Reading the interface of a minibinder for a Ferrovibrio thioesterase family protein

The starting design is a 92-residue minibinder that lays its second helix across strands and loops of its target, a thioesterase family protein from Ferrovibrio. All structures and binding outcomes here are computed from a model of the interface, not measured.

Target sequence: MSAPPNPYTVRRIVKWGECDPAGIVYTPRFLDWVLEAAESFFAEVVGVDWFQLNQKYGLGSPSVSVKLDFRKPIQFGQPFTIEVLVRRLSRSTITYAMRGRNGAHELCFEAELVSCIVNHAQMKSVAIPDDIRQPILAYQAATAAVLEKDAAA

Starting binder: SKMEELLKEWKSRLEDLEKKIIEEDLNDGEIRILRNELEDVLEDMDNEFKFYTIFGGVEDVDEFKRRTKELKKEGLKKINDLMLKKYGRKLR

Along binder helix 2, D40 and E43 form salt bridges with target R88, while D44 and E48 hydrogen-bond to the target's S90 to S92 loop. Farther along, F51 and F55 cover a hydrophobic patch around target P62 and M123, and Y52 meets target K124 and S125. Each round is compared with the baseline, the best design so far.

Does D40L improve predicted binding over the baseline? No, binding is on a par, and the baseline stays. Leucine gives up the salt bridge to target R88 but still rests against S90, which suggests that this charge pair is dispensable.

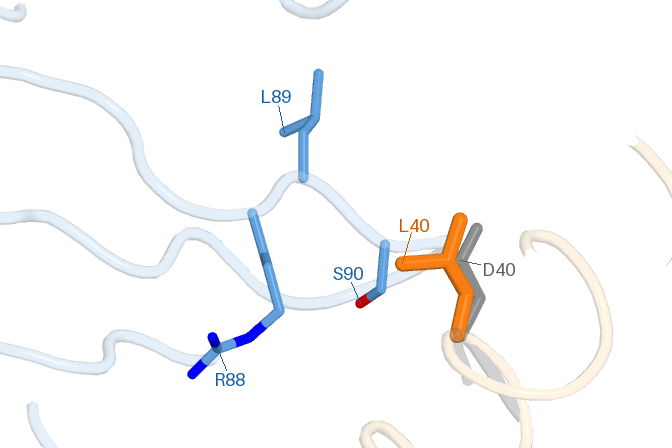
D40L beside target R88, L89 and S90, with the old side chain gray, the new one orange and target residues blue. Here and below, any dashes link polar atoms that lie close in one sampled model; some don't hold up in repeat predictions, and the text doesn't count them.

How does K50V/I54Y compare with the baseline in predicted affinity? It matches closely and is not kept. Both helix 2 positions start out against target V64. Valine preserves that contact, while tyrosine finds no lasting partner, so neither the lysine's charge nor the isoleucine's packing appears essential.

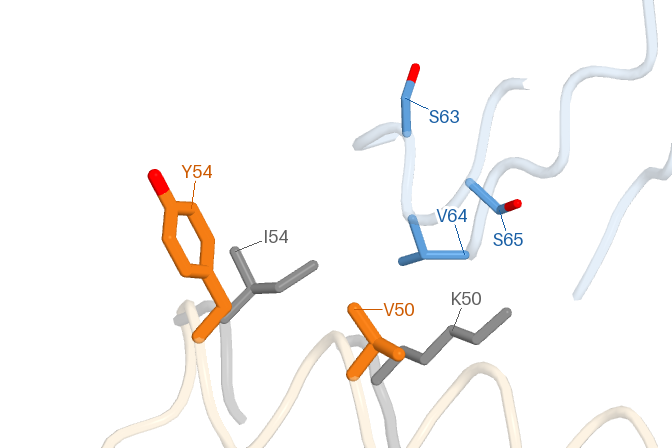
K50V/I54Y with target S63, V64 and S65.

Say we put K2F/E48Y into the binder: gain, loss or no real change? A large predicted loss, with no reliable bound arrangement. In the baseline, K2 on helix 1 hydrogen-bonds to the backbone of target Q122, and E48 pairs with target R91 while hydrogen-bonding to S92 and S125. An aromatic ring probably cannot reproduce the glutamate's network, though the mutations are not tested separately.

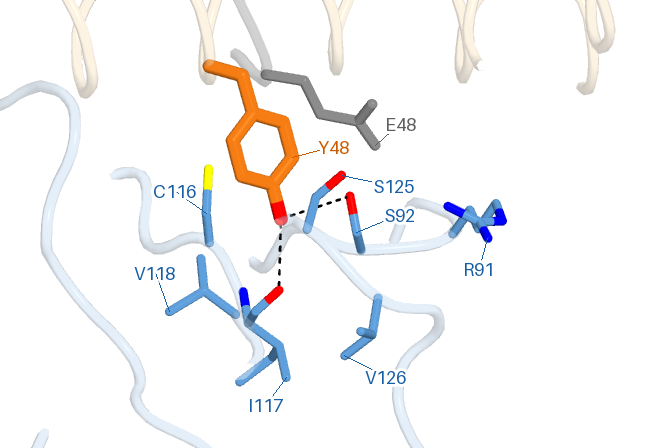
E48Y among target residues including R91, S92 and S125.

Is E43V/E48K predicted to improve on the baseline? No, it is a large step backward, and the binder cannot be placed with confidence. The mutations remove acids that pair with target R88 and R91, and the lysine may also be repelled by R91.

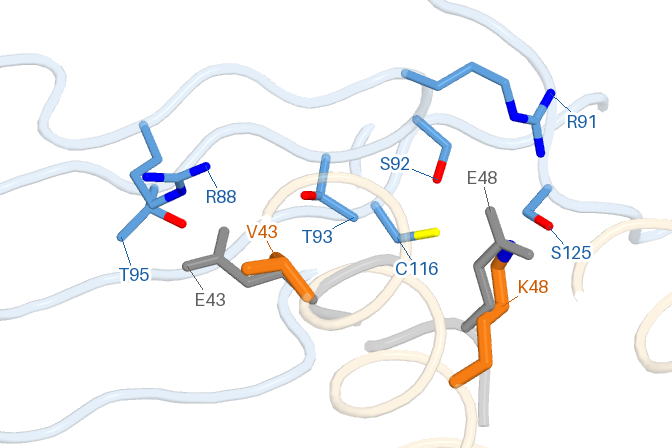
E43V/E48K laid onto the baseline's pose, near target R88, R91, S92 and S125.

Up, down or flat: where does E9D/R13K take binding? Far down in the prediction, leaving the docking uncertain. On helix 1, the original E9 forms a salt bridge with target R91, and R13 leans on that arginine despite their like charges. Both replacements keep their charge but have less reach. The contacts do not explain so large a drop.

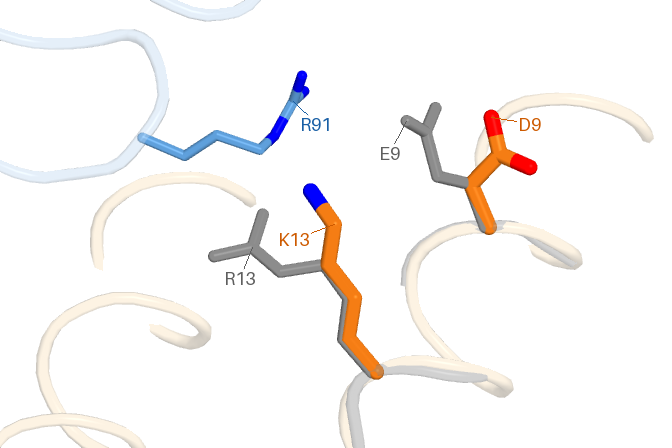
E9D/R13K laid onto the baseline's pose, beside target R91.

Does D40N/N47G improve on the baseline? Yes, predicted binding improves, and both mutations carry forward. N40 trades the salt bridge with target R88 for a hydrogen bond, and binder N36 gains one to the same arginine. In the middle of helix 2, N47 presses on target V64, T93 and V114, whereas glycine only grazes that surface. Less bulk may let the helix settle, but either mutation could be responsible.

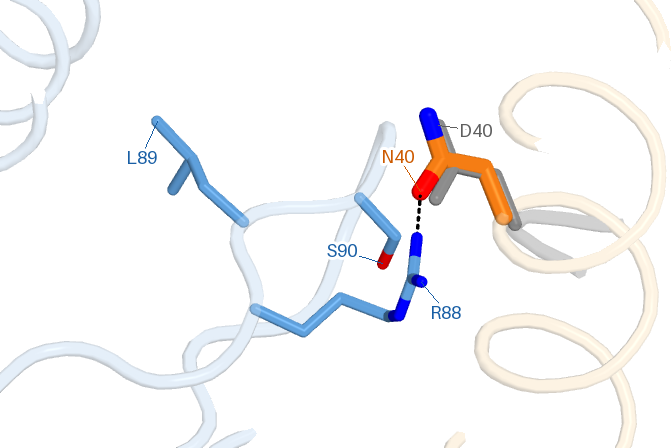
D40N with target R88, L89 and S90.

How does K2A/E39P compare in modelled affinity? It falls short of the new baseline. Position 2 has no stable target contact before or after, and proline keeps E39's contact with target R88. Proline lacks the backbone hydrogen that a helix uses for bonding, so strain in helix 2 is a plausible cause.

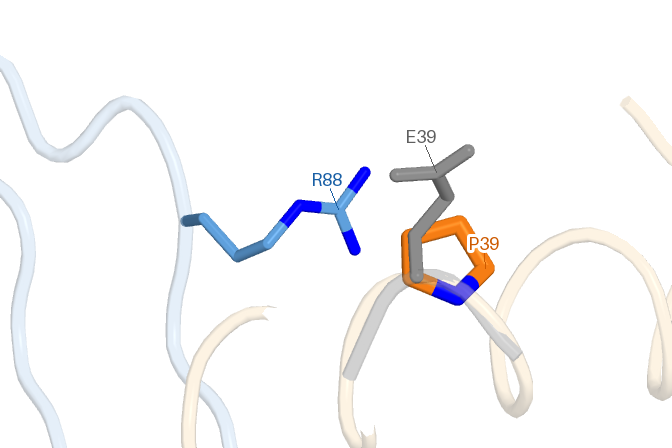
E39P beside target R88.

Suppose we introduce E43Y/E48F: gain, loss or little change? A predicted loss. Y43 still lies against target R88 but loses a hydrogen bond to T95. F48 touches more of the target, including C116 and V118, yet drops the hydrogen bond to S92. Binder D44 also loses its bonds to target R91 and S92. Added packing seems a poor exchange for these polar links.

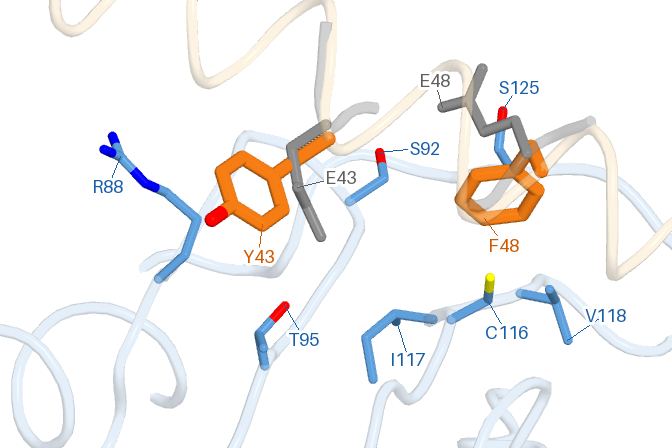
E43Y/E48F with target residues including R88, S92, T95 and V118.

Is E9S/I54Q expected to be an improvement? Yes, it is predicted to bind better and becomes the baseline. Serine gives up the salt bridge to target R91, and glutamine leaves target V64 to brush S63. The contacts offer no clear reason for the gain, but neither old interaction appears necessary.

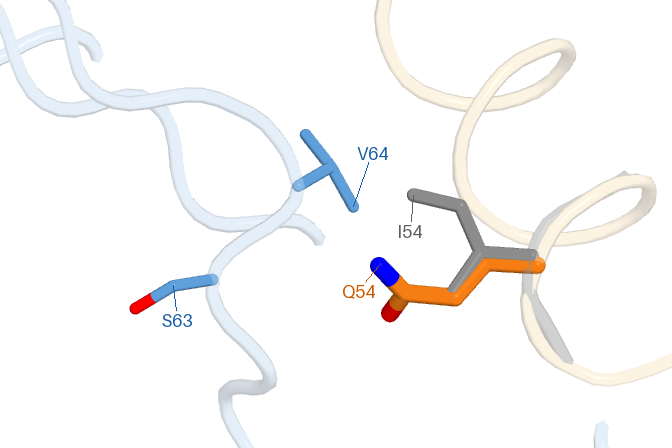
I54Q near target S63 and V64.

Does G47M/F55V send binding up, down or nowhere? Sharply down, by prediction, with no trustworthy placement of the binder. Methionine may crowd the strands around target V64 and T93, which glycine only skims. Valine may be too short to replace F55 against target P62 and M123. Either could contribute.

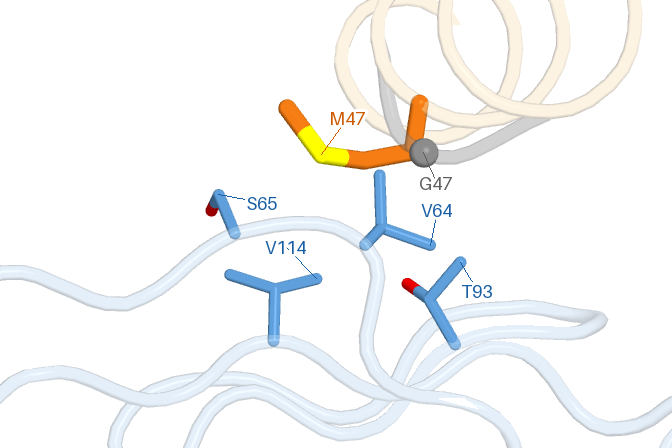
G47M facing target V64, S65, T93 and V114.

Does N40V/K50D improve binding? No, predicted binding declines greatly, and no dependable complex emerges. Valine cannot make N40's hydrogen bond to target R88, and aspartate puts a short acid where lysine lies along target V64 and S65. Since L40 and V50 are tolerated in earlier rounds, the trouble may lie with these particular replacements, both mediocre helix formers.

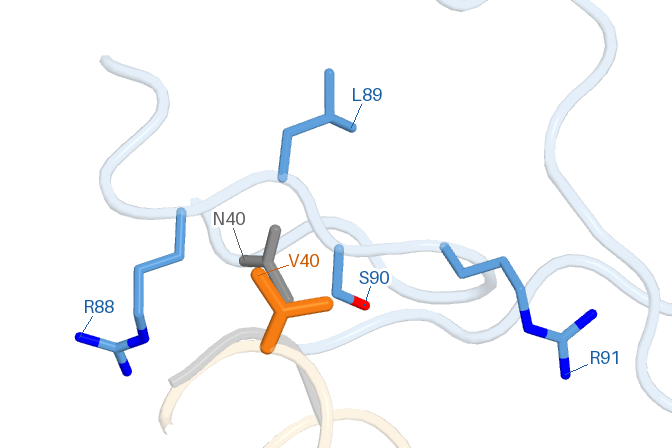
N40V beside target R88, L89, S90 and R91.

How does E39R/K50R measure up in computed affinity? It falls below the baseline. R50 keeps the contacts with target V64 and S65, while R39 brings a positive charge against target R88. Binder N36 and N40 lose their hydrogen bonds to R88, which may outweigh a salt bridge regained by E43.

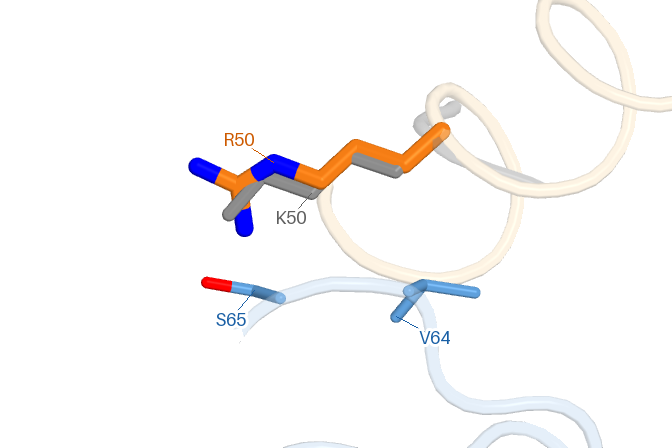
K50R with target V64 and S65.

Say we make E5R/E39D: gain, loss or no real change? A loss in predicted binding. On helix 1, position 5 loses its faint contact with target K124. D39 adds a salt bridge to target R88, but binder N36 loses its backbone hydrogen bond there. How R88 is held may matter more than pairing its charge.

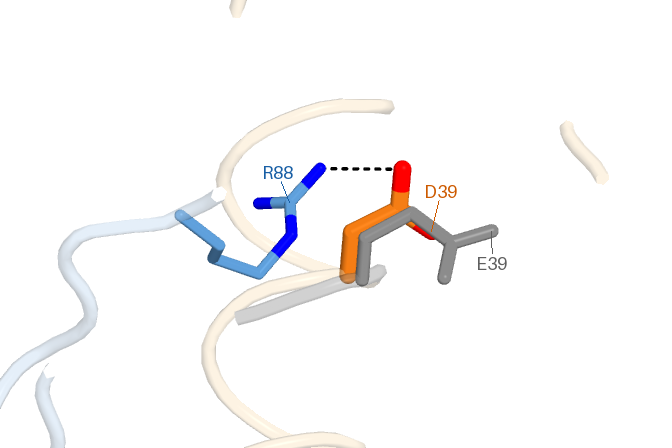
E39D beside target R88.

Is R13M/F55I predicted to be an advance? No, a step backward. Methionine stays against target R91 without the like charge, while isoleucine keeps target M123 but loses P62. Binder D44 gains a salt bridge to R91 but loses its bond to that residue's backbone, and E48 loses its bond to target S92. Both the thinner packing and the rearranged loop contacts could matter.

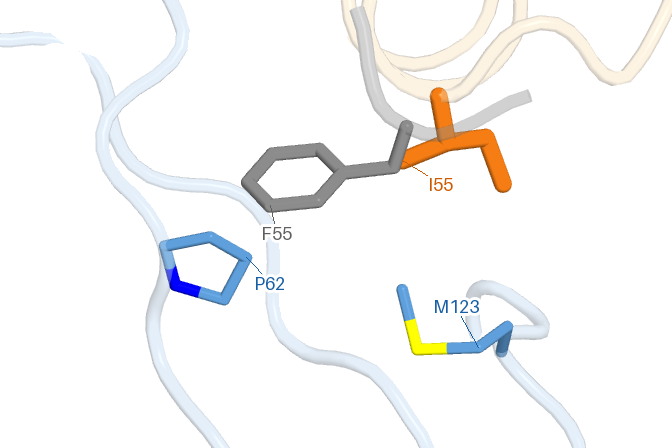
F55I with target P62 and M123.

Up, down or flat: what does E43A do to predicted binding? Up, and the mutation is kept. Alanine still touches target R88 but gives up the hydrogen bond to T95. Here the gain belongs to one mutation, perhaps because a small, helix-favoring residue fits against the strands without burying a charge.

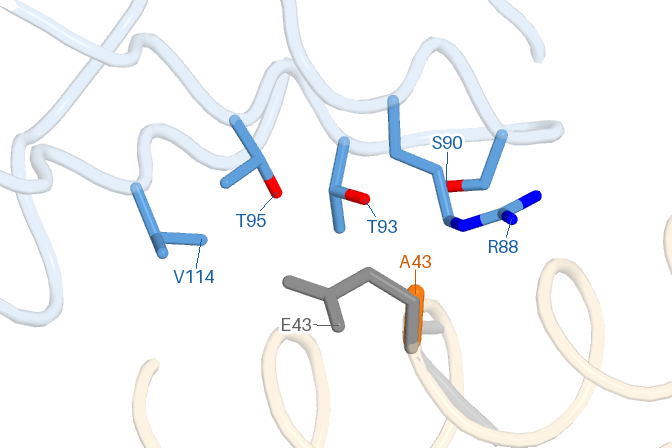
E43A among target R88, S90, T93, T95 and V114.

The best design overall carries E9S/D40N/E43A/N47G/I54Q and is predicted to bind far better than the start, with a confidently modelled interface.

Final binder: SKMEELLKSWKSRLEDLEKKIIEEDLNDGEIRILRNELENVLADMDGEFKFYTQFGGVEDVDEFKRRTKELKKEGLKKINDLMLKKYGRKLR

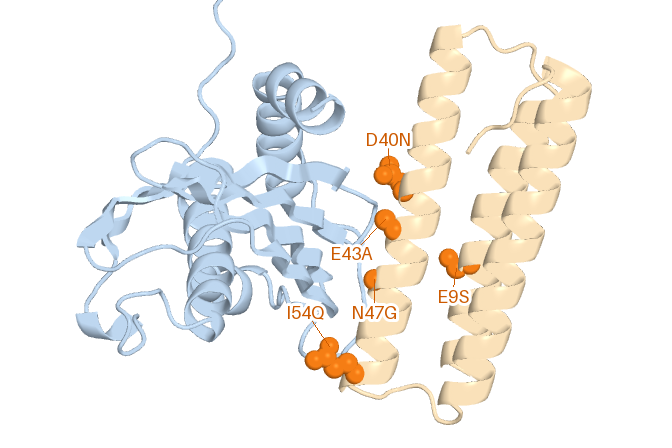
The final complex, with the target pale blue, the binder pale orange and side chains that differ from the start as orange spheres.

For this target, the predictions favor a helix with an acidic anchor beside an aromatic one. Binder D44 and E48 hold the target's S90 to S92 loop, with E48 also reaching S125. Binder F51, Y52 and F55 cover the region around target P62, V118 and M123 to S125. D44, F51 and Y52 are never varied, so their importance is inferred from contacts alone. Near target R88, the favored design uses neutral hydrogen bonds from N36 and N40, retains E39, and has small residues at 43 and 47 facing the strands.

The predictions argue against aromatic or basic residues at binder position 48, smaller side chains at 55, methionine at 47, valine at 40 with aspartate at 50, and replacing R13 or E39. Each warning rests on paired mutations, so the share of any one position remains uncertain.